# Shaping a minibinder for a GNAT family acetyltransferase

The target is a GNAT family acetyltransferase.

Target sequence: MKIEQAKTRDHPTLISLWEASVRATHHFLPEAEIDVLKPLILEHYFAAVDLVCARDETGIAGFCGVHDGNIEMLFLAPEARGRGIGRLLVAHAISRQGATRVDVNEQNAQALGFYQRMGFVVTGRSPLDGQGKPYPLLHMVLADFEKV

Starting binder: SKQEEENRATLLIFAKLFEILDYLIKINGGKIREFLKKIRKILMELLREFLKKYYGDFIAAQQ

Folding the sequences together gives this model.
């Protein structure tokens, strides 16, 4: 398993991986939203972040995007979960991409627990805006990211 | 639903604005290009906030 910079030629694979991951975890997202999000992410969002991917002999197993010290994206192929790949990607984001922050959906207990084990702590919370649909985000910051 | 249609329209507006802005950055230089890049950063931050609000986990981390 190697962590390497994503190339522009990898972006079609990354958007397919994103879609597969989203469908595996968010079954109720309408097709119309996915159709609009895909080109926006593929054509604009991927170019705006520092993208790295985890690659082995079978292909790309996951990717991580960092922007301005924030982990913007972390997606694993559904079959690649539970193999420590997320930890490798986040460790690279911290050590090589300058990541110190991440936002986690309050209801995503698995992601919250994962980032807490990686050394992030909750420092804030964005409230619901009154529409009653979006869940609040927990803002997390890496504790003790510099010890010396 | 009505909210889903409004959100979709907002995403399409973001996409169009990025297309226009990226073209303007491509054909301009100097101070104009740097100003446009600042506007693009703001537009990207607005998109990020919109996605977090209505599409929560699509830019959040997954385990």
């Amino acid at each position: 398993m190697k962590i390497e910079q994503a190339k522009t030629r990898d972006h079609p694979t990354l958007i397919s991986l994103w879609e597969a991951s989203v469908r595996a975890t968010h079954h109720f997202l309408p097709e119309a939203e996915i159709d609009v999000l895909k080109p926006l992410i593929l054509e604009h969002y991927f170019a705006a972040v520092d993208l790295v991917c985890a690659r082995d002999e079978t292909g790309i197993a996951g990717f991580c995007g960092v922007h301005d010290g924030n982990i913007e994206m972390l997606f694993l192929a559904p079959e690649a979960r539970g193999r420590g790949i997320g930890r490798l990607l986040v460790a690279h984001a911290i050590s090589r991409q300058g990541a110190t922050r991440v936002d986690v959906n309050e209801q995503n207990a698995q992601a919250l627990g994962f980032y807490q084990r990686m050394g992030f702590v909750v420092t804030g919370r964005s409230p619901l805006d009154g529409q009653g649909k979006p869940y609040p985000l927990l803002h997390m910051v890496l504790a003790d990211f510099e010890k010396v | 639903s009505k909210q889903e249609e409004e959100n979709r329209a907002t995403l399409l507006i973001f996409a169009k604005l990025f297309e226009i802005l990226d073209y303007l950055i491509k054909i301009n230089g100097g101070k104009i290009r740097e100003f446009l890049k600042k506007i693009r950063k703001i537009l990207m931050e607005l998109l990020r906030e919109f996605l977090k609000k209505y599409y929560g986990d699509f830019i959040a981390a997954q385990q």

All structures and binding effects here come from computed models of the complex, not from measurements.

## The first helix and polar contacts

What happens when the binder takes R8Y and L11F together in its first helix?

Result: The modelled interaction gets weaker, and the starting binder remains the working design. Originally, R8 forms a salt bridge with target E33 and rests on A32, while binder L11 sits against target V36, L37 and L40. The variant cannot be placed reliably. Aromatic rings may be too bulky for this helical surface, but neither substitution can be blamed alone.

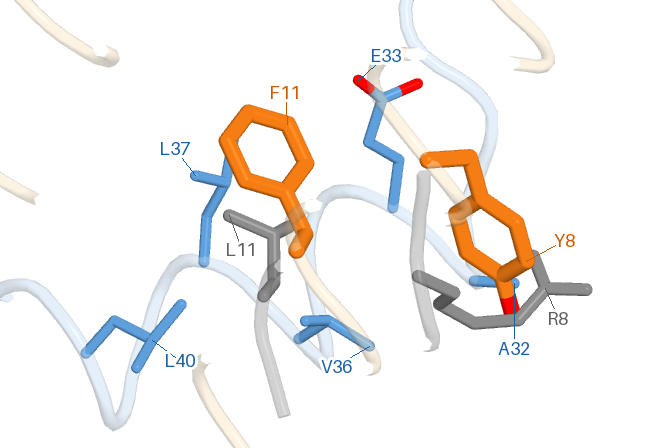
R8Y and L11F beside target A32, E33, V36, L37 and L40, with old side chains gray, new ones orange and target residues blue. These views use one predicted model apiece and draw its polar contacts as dashes; the text follows the consensus of the predictions, so the two can differ.

How does the binder fare with R8Q in the first helix and D57N in the second?

Result: Predicted binding is essentially unchanged, and neither is kept. Binder Q8 still touches target E33 but cannot form a salt bridge, and N57 only grazes target N105, where D57 packs. Unless the effects cancel, neither charge seems essential.

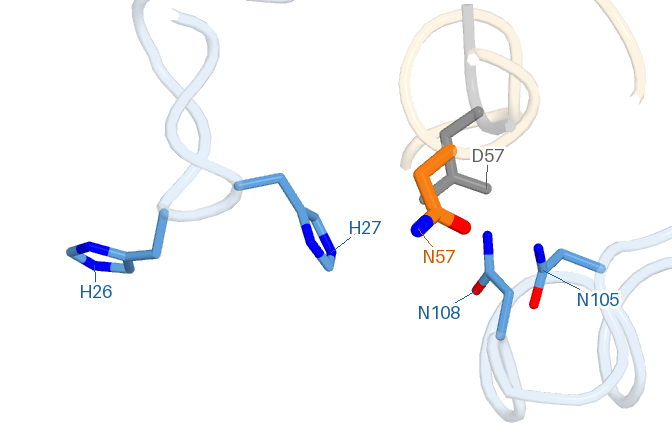
D57N near target H26, H27, N105 and N108.

What does D22P do within the binder's first helix?

Result: It is expected to hurt and is set aside. Binder D22 only brushes target H44, and the proline variant has no dependable modelled position. Proline lacks the backbone NH that a helix uses for hydrogen bonding, so a disturbed helix is a likelier cause than a lost contact.

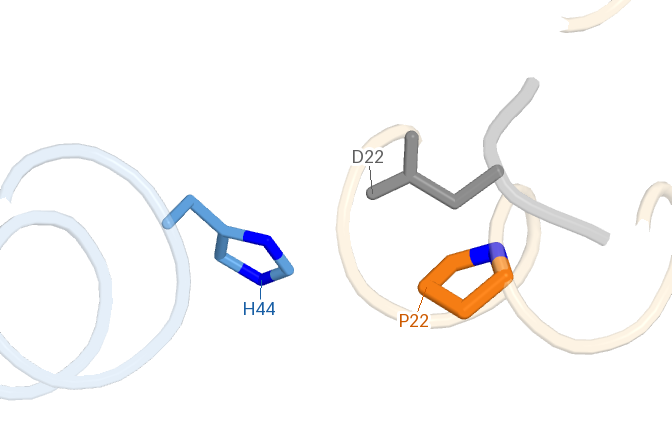
D22P near target H44.

Does trimming a side chain on the second helix with K53A matter?

Result: The prediction stays about level, so K53 remains. Its salt bridge with target D129 gives way to faint contact with target K133 and Y135. New hydrogen bonds, from binder D57 to target N105 and from binder Q63 to target R81, may compensate, or the bridge may simply contribute little.

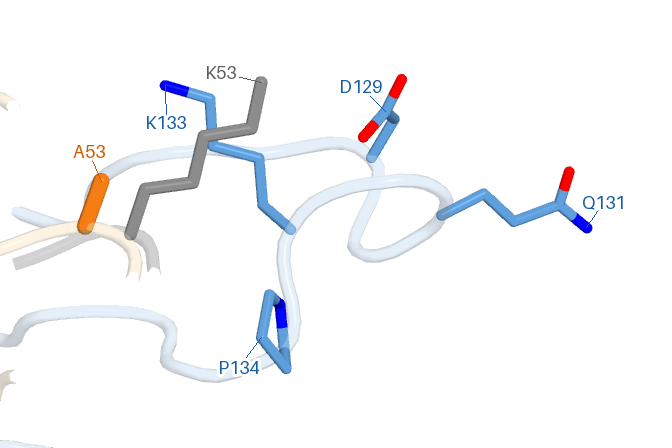
K53A with target D129, Q131, K133 and P134.

What follows from E4Y, near the binder's N-terminus?

Result: There is no clear predicted gain or loss, and E4 stays. The glutamate hardly reaches the target, whereas tyrosine lies against target L29, P30 and E33. Binder Y54 also gains a hydrogen bond to target D129. The contacts do not explain why these additions bring no benefit.

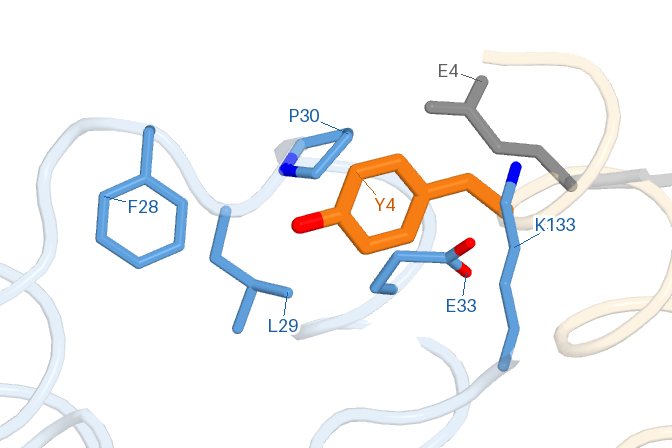
E4Y beside target F28, L29, P30, E33 and K133.

## The binder's tail and the target strand

What is the effect of A61G, in the loop after the second helix?

Result: It brings a large predicted gain and becomes part of the working design. Binder A61 rests on target Y115, while G61 sits loosely by target L74 and F75. Its neighbour, binder A60, now makes a backbone-to-backbone hydrogen bond with target L74. Glycine has no side chain and allows unusual backbone angles, which may let the tail settle against this strand.

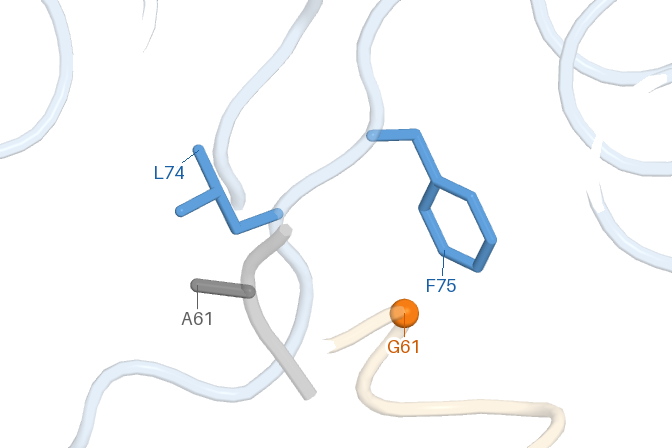
A61G near target L74 and F75, with the old binder laid onto the new pose.

## The faces of the two helices

With G61 in place, how does L12P in the first helix fare?

Result: This design is a poorer predicted binder and is dropped. Proline touches target V36 just as leucine does, although binder R8 loses its contact with that valine. Strain in the helix or a less snug fit could account for the loss.

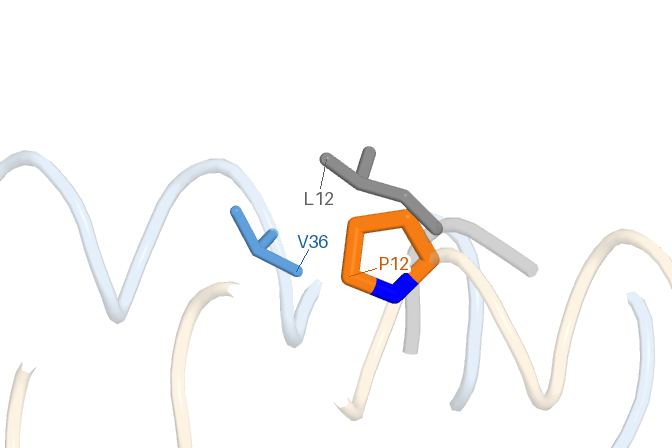
L12P beside target V36.

What happens when R48N and D57N are combined in the second helix?

Result: Predicted binding is sharply reduced, and both are discarded. Binder R48 lies along target Y45 and H67 and hydrogen-bonds to H67. The shorter N48 bonds to target Y45 and E72 but no longer reaches H67. Binder N57 touches target H26, and its hydrogen bond with target N105 now involves backbone. Since D57N appeared earlier in a neutral pair, losing the long, positive arginine is the likelier cause, though it is not tested alone.

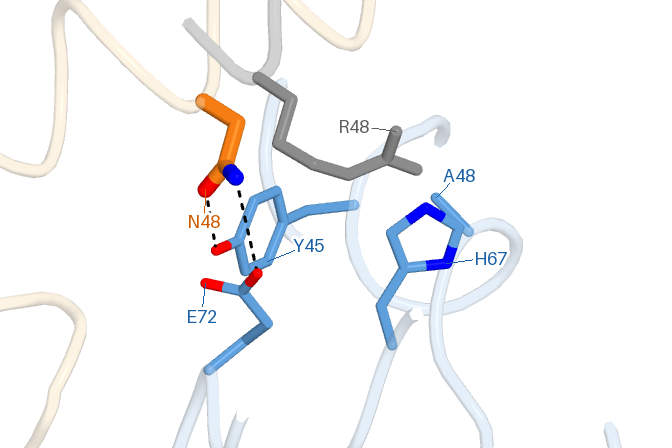
R48N among target Y45, A48, H67 and E72.

What does a short polar side chain, M44N, do on the same helix?

Result: The modelled interaction holds about steady, and the working design keeps M44. Methionine covers target H44, Y45 and A48, whereas asparagine only skims H44. Binder R40 also loses its hydrogen bond to that histidine. The methionine's hydrophobic packing therefore appears dispensable.

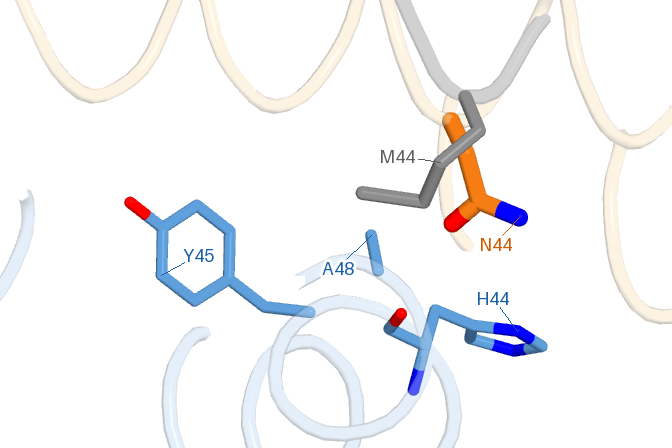
M44N near target H44, Y45 and A48.

How do R8K and R40E, one on each helix, affect the binder?

Result: They leave predicted binding much as it was and are not carried forward. Binder K8 touches target E33 without the arginine's salt bridge or its packing against A32 and V36. Binder E40 gives up the hydrogen bond that R40 makes to target H44. Neither arginine looks critical.

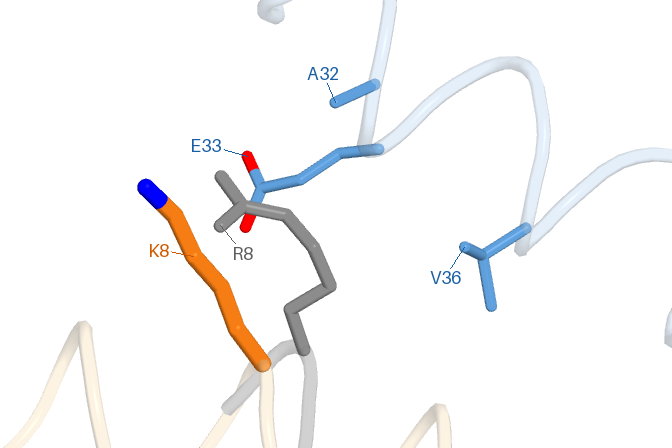
R8K beside target A32, E33 and V36.

Does the hydrophobic substitution K53M in the second helix make a difference?

Result: It is expected neither to help nor to hurt, and K53 is retained. In the working design this lysine has no consistent partner, and methionine scarcely reaches target K133. Together with K53A, this suggests that the position contributes little.

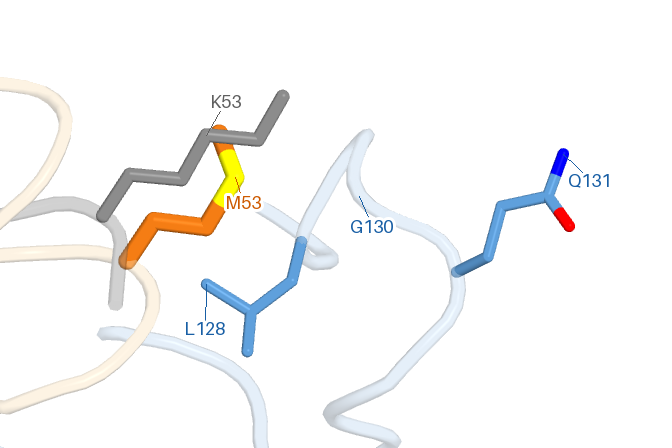
K53M near target L128, G130 and Q131.

What about an aromatic ring in the first helix, through L12F?

Result: The outcome is a predicted loss, so leucine stays. Despite its size, phenylalanine makes less contact with target V36, and binder R8 again loses touch with that residue. With proline also unfavorable, the site seems to suit leucine's branched shape and helical preference.

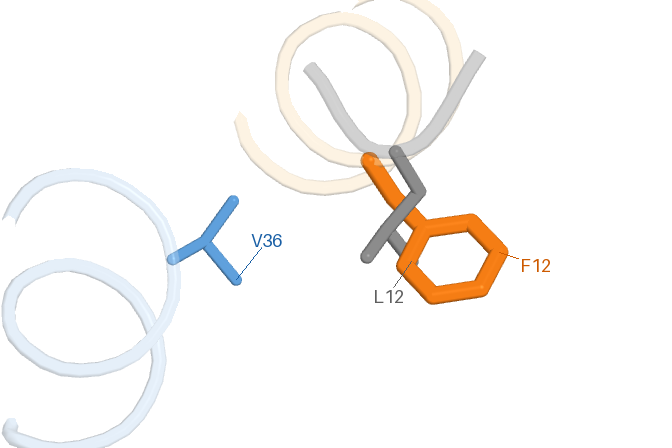
L12F next to target V36.

How does the second helix respond to M44Q?

Result: The modelled interaction gets much stronger, and Q44 joins G61 in the working design. Glutamine gives up the methionine's contacts with target Y45 and A48, but both rests on and hydrogen-bonds to target H44, replacing binder R40 as its bonding partner. Elsewhere, binder F18, R48 and Y54 gain packing against target L40, A48 and G130, respectively. Because asparagine made no difference, polarity alone seems insufficient. Glutamine's extra methylene may supply the reach that the amide needs.

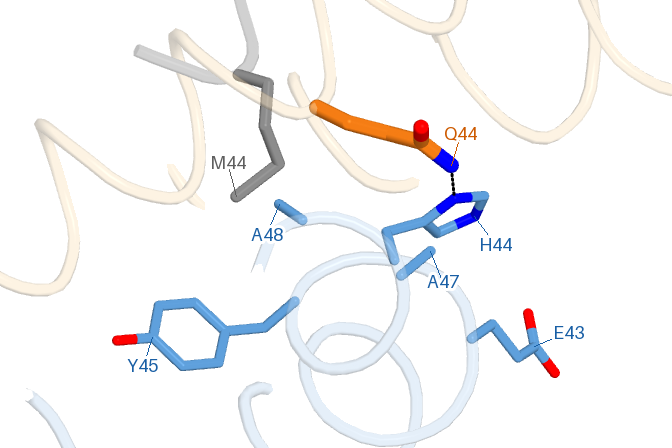
M44Q among target E43, H44, Y45, A47 and A48.

## The second helix's tip and the interface rim

What comes of pairing Y54L with F58Y in the second helix?

Result: Predicted binding is reduced, and the pair is rejected. Binder L54 preserves the tyrosine's contact with target G130 and its backbone hydrogen bond with Q131. Binder Y58 keeps the backbone bond with target W18, but lies against L29 in place of W18, V22, P30, E33 and L37. The bond from binder Q44 to target H44 also disappears. The added hydroxyl may fit poorly in this largely nonpolar patch, but the two substitutions cannot be separated.

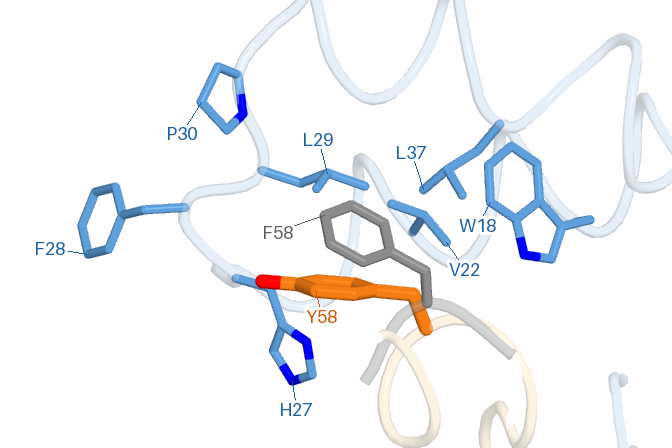
F58Y with target W18, V22, L29, P30 and L37.

What does D57N do by itself?

Result: Predicted binding shows no real change, and D57 stays. Both side chains make only glancing contact around target N105. Binder Y55 gains a hydrogen bond to target E33, while binder F58 loses some packing. Although the working design has since changed, this supports R48N as the main source of the earlier large loss.

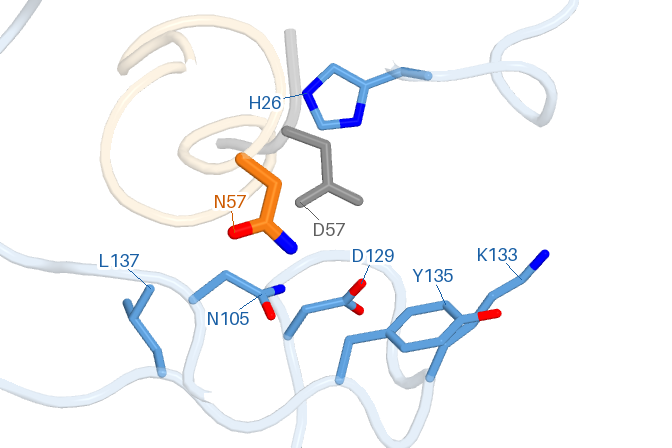
D57N near target H26, N105, D129, Y135 and L137.

How does D22S, back in the first helix, compare?

Result: It is about as good a predicted binder, and D22 is kept. Serine loses the aspartate's faint contact with target H44. Elsewhere, binder N7 gains hydrogen bonds to target G130 and Q131, and binder F58 sheds some packing. Tolerance of serine suggests that D22P hurts through its effect on the backbone.

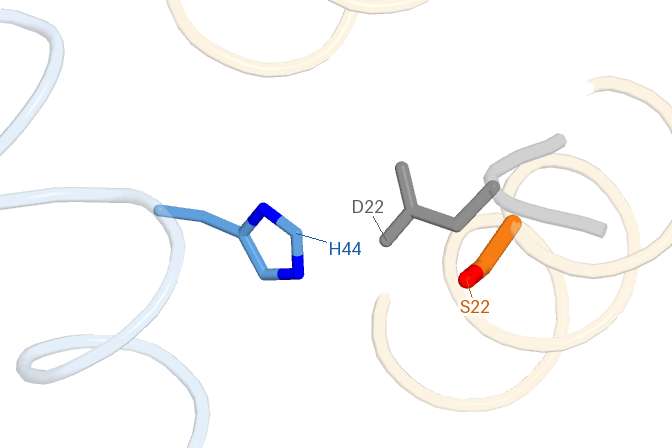
D22S near target H44.

What happens with F58L and A60R at the tip of the second helix?

Result: Predicted binding is improved, and both enter the working design. Binder L58 retains the backbone hydrogen bond with target W18 and the contact with V22, trading the ring's other contacts for H26 and L29. Binder R60 keeps the alanine's backbone bond with target L74, while also reaching target D103 and L137 and hydrogen-bonding to N105. Leucine's fit, arginine's reach toward an acidic residue, or both may be responsible. The gain comes even though binder K52 now lies near the like-charged target R101.

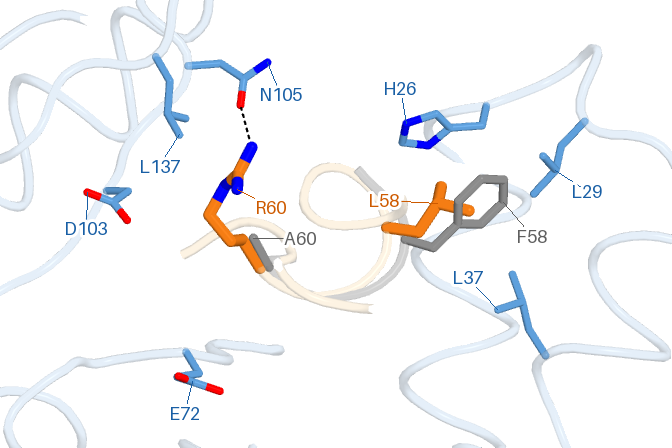
F58L and A60R with target H26, L29, D103, N105 and L137.

## The whole interface

The best design carries M44Q, F58L, A60R and A61G. It is a far better predicted binder than the start, and its interface is modelled with confidence.

Best design: SKQEEENRATLLIFAKLFEILDYLIKINGGKIREFLKKIRKILQELLREFLKKYYGDLIRGQQ

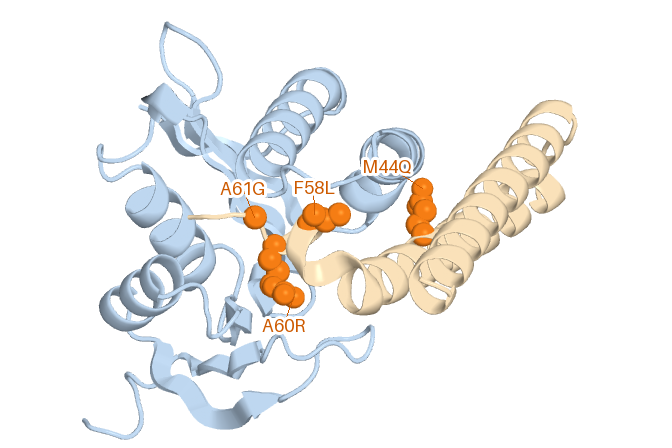
The whole complex, with the target pale blue, the binder pale orange and side chains that differ from the start as orange spheres.

The predictions most clearly favor glycine at binder position 61, which seems to ease backbone pairing with target L74, and glutamine at 44, long enough to hydrogen-bond to target H44. As a pair, they also favor leucine at 58, against target V22 and L29, and arginine at 60, reaching target D103 and N105. A long, positive side chain at binder position 48 is probably important too: in the best design it spans target Y45, H67 and E72, forming a salt bridge with the glutamate.

Hydrophobic binder residues L11, L12, F18 and L47 cover the target's helical surface from V36 to H44, with leucine preferred among the residues tried at 12. Binder positions 4, 53 and 57 tolerate the substitutions tried, as do 8 and 40 with lysine and glutamate, respectively, but none of these offers a predicted gain.

The models argue against proline within the first helix, phenylalanine at 12, and the pairs R8Y with L11F, Y54L with F58Y, and especially R48N with D57N. Overall, they favor intact helices, a flexible tail and polar side chains long enough to reach their partners.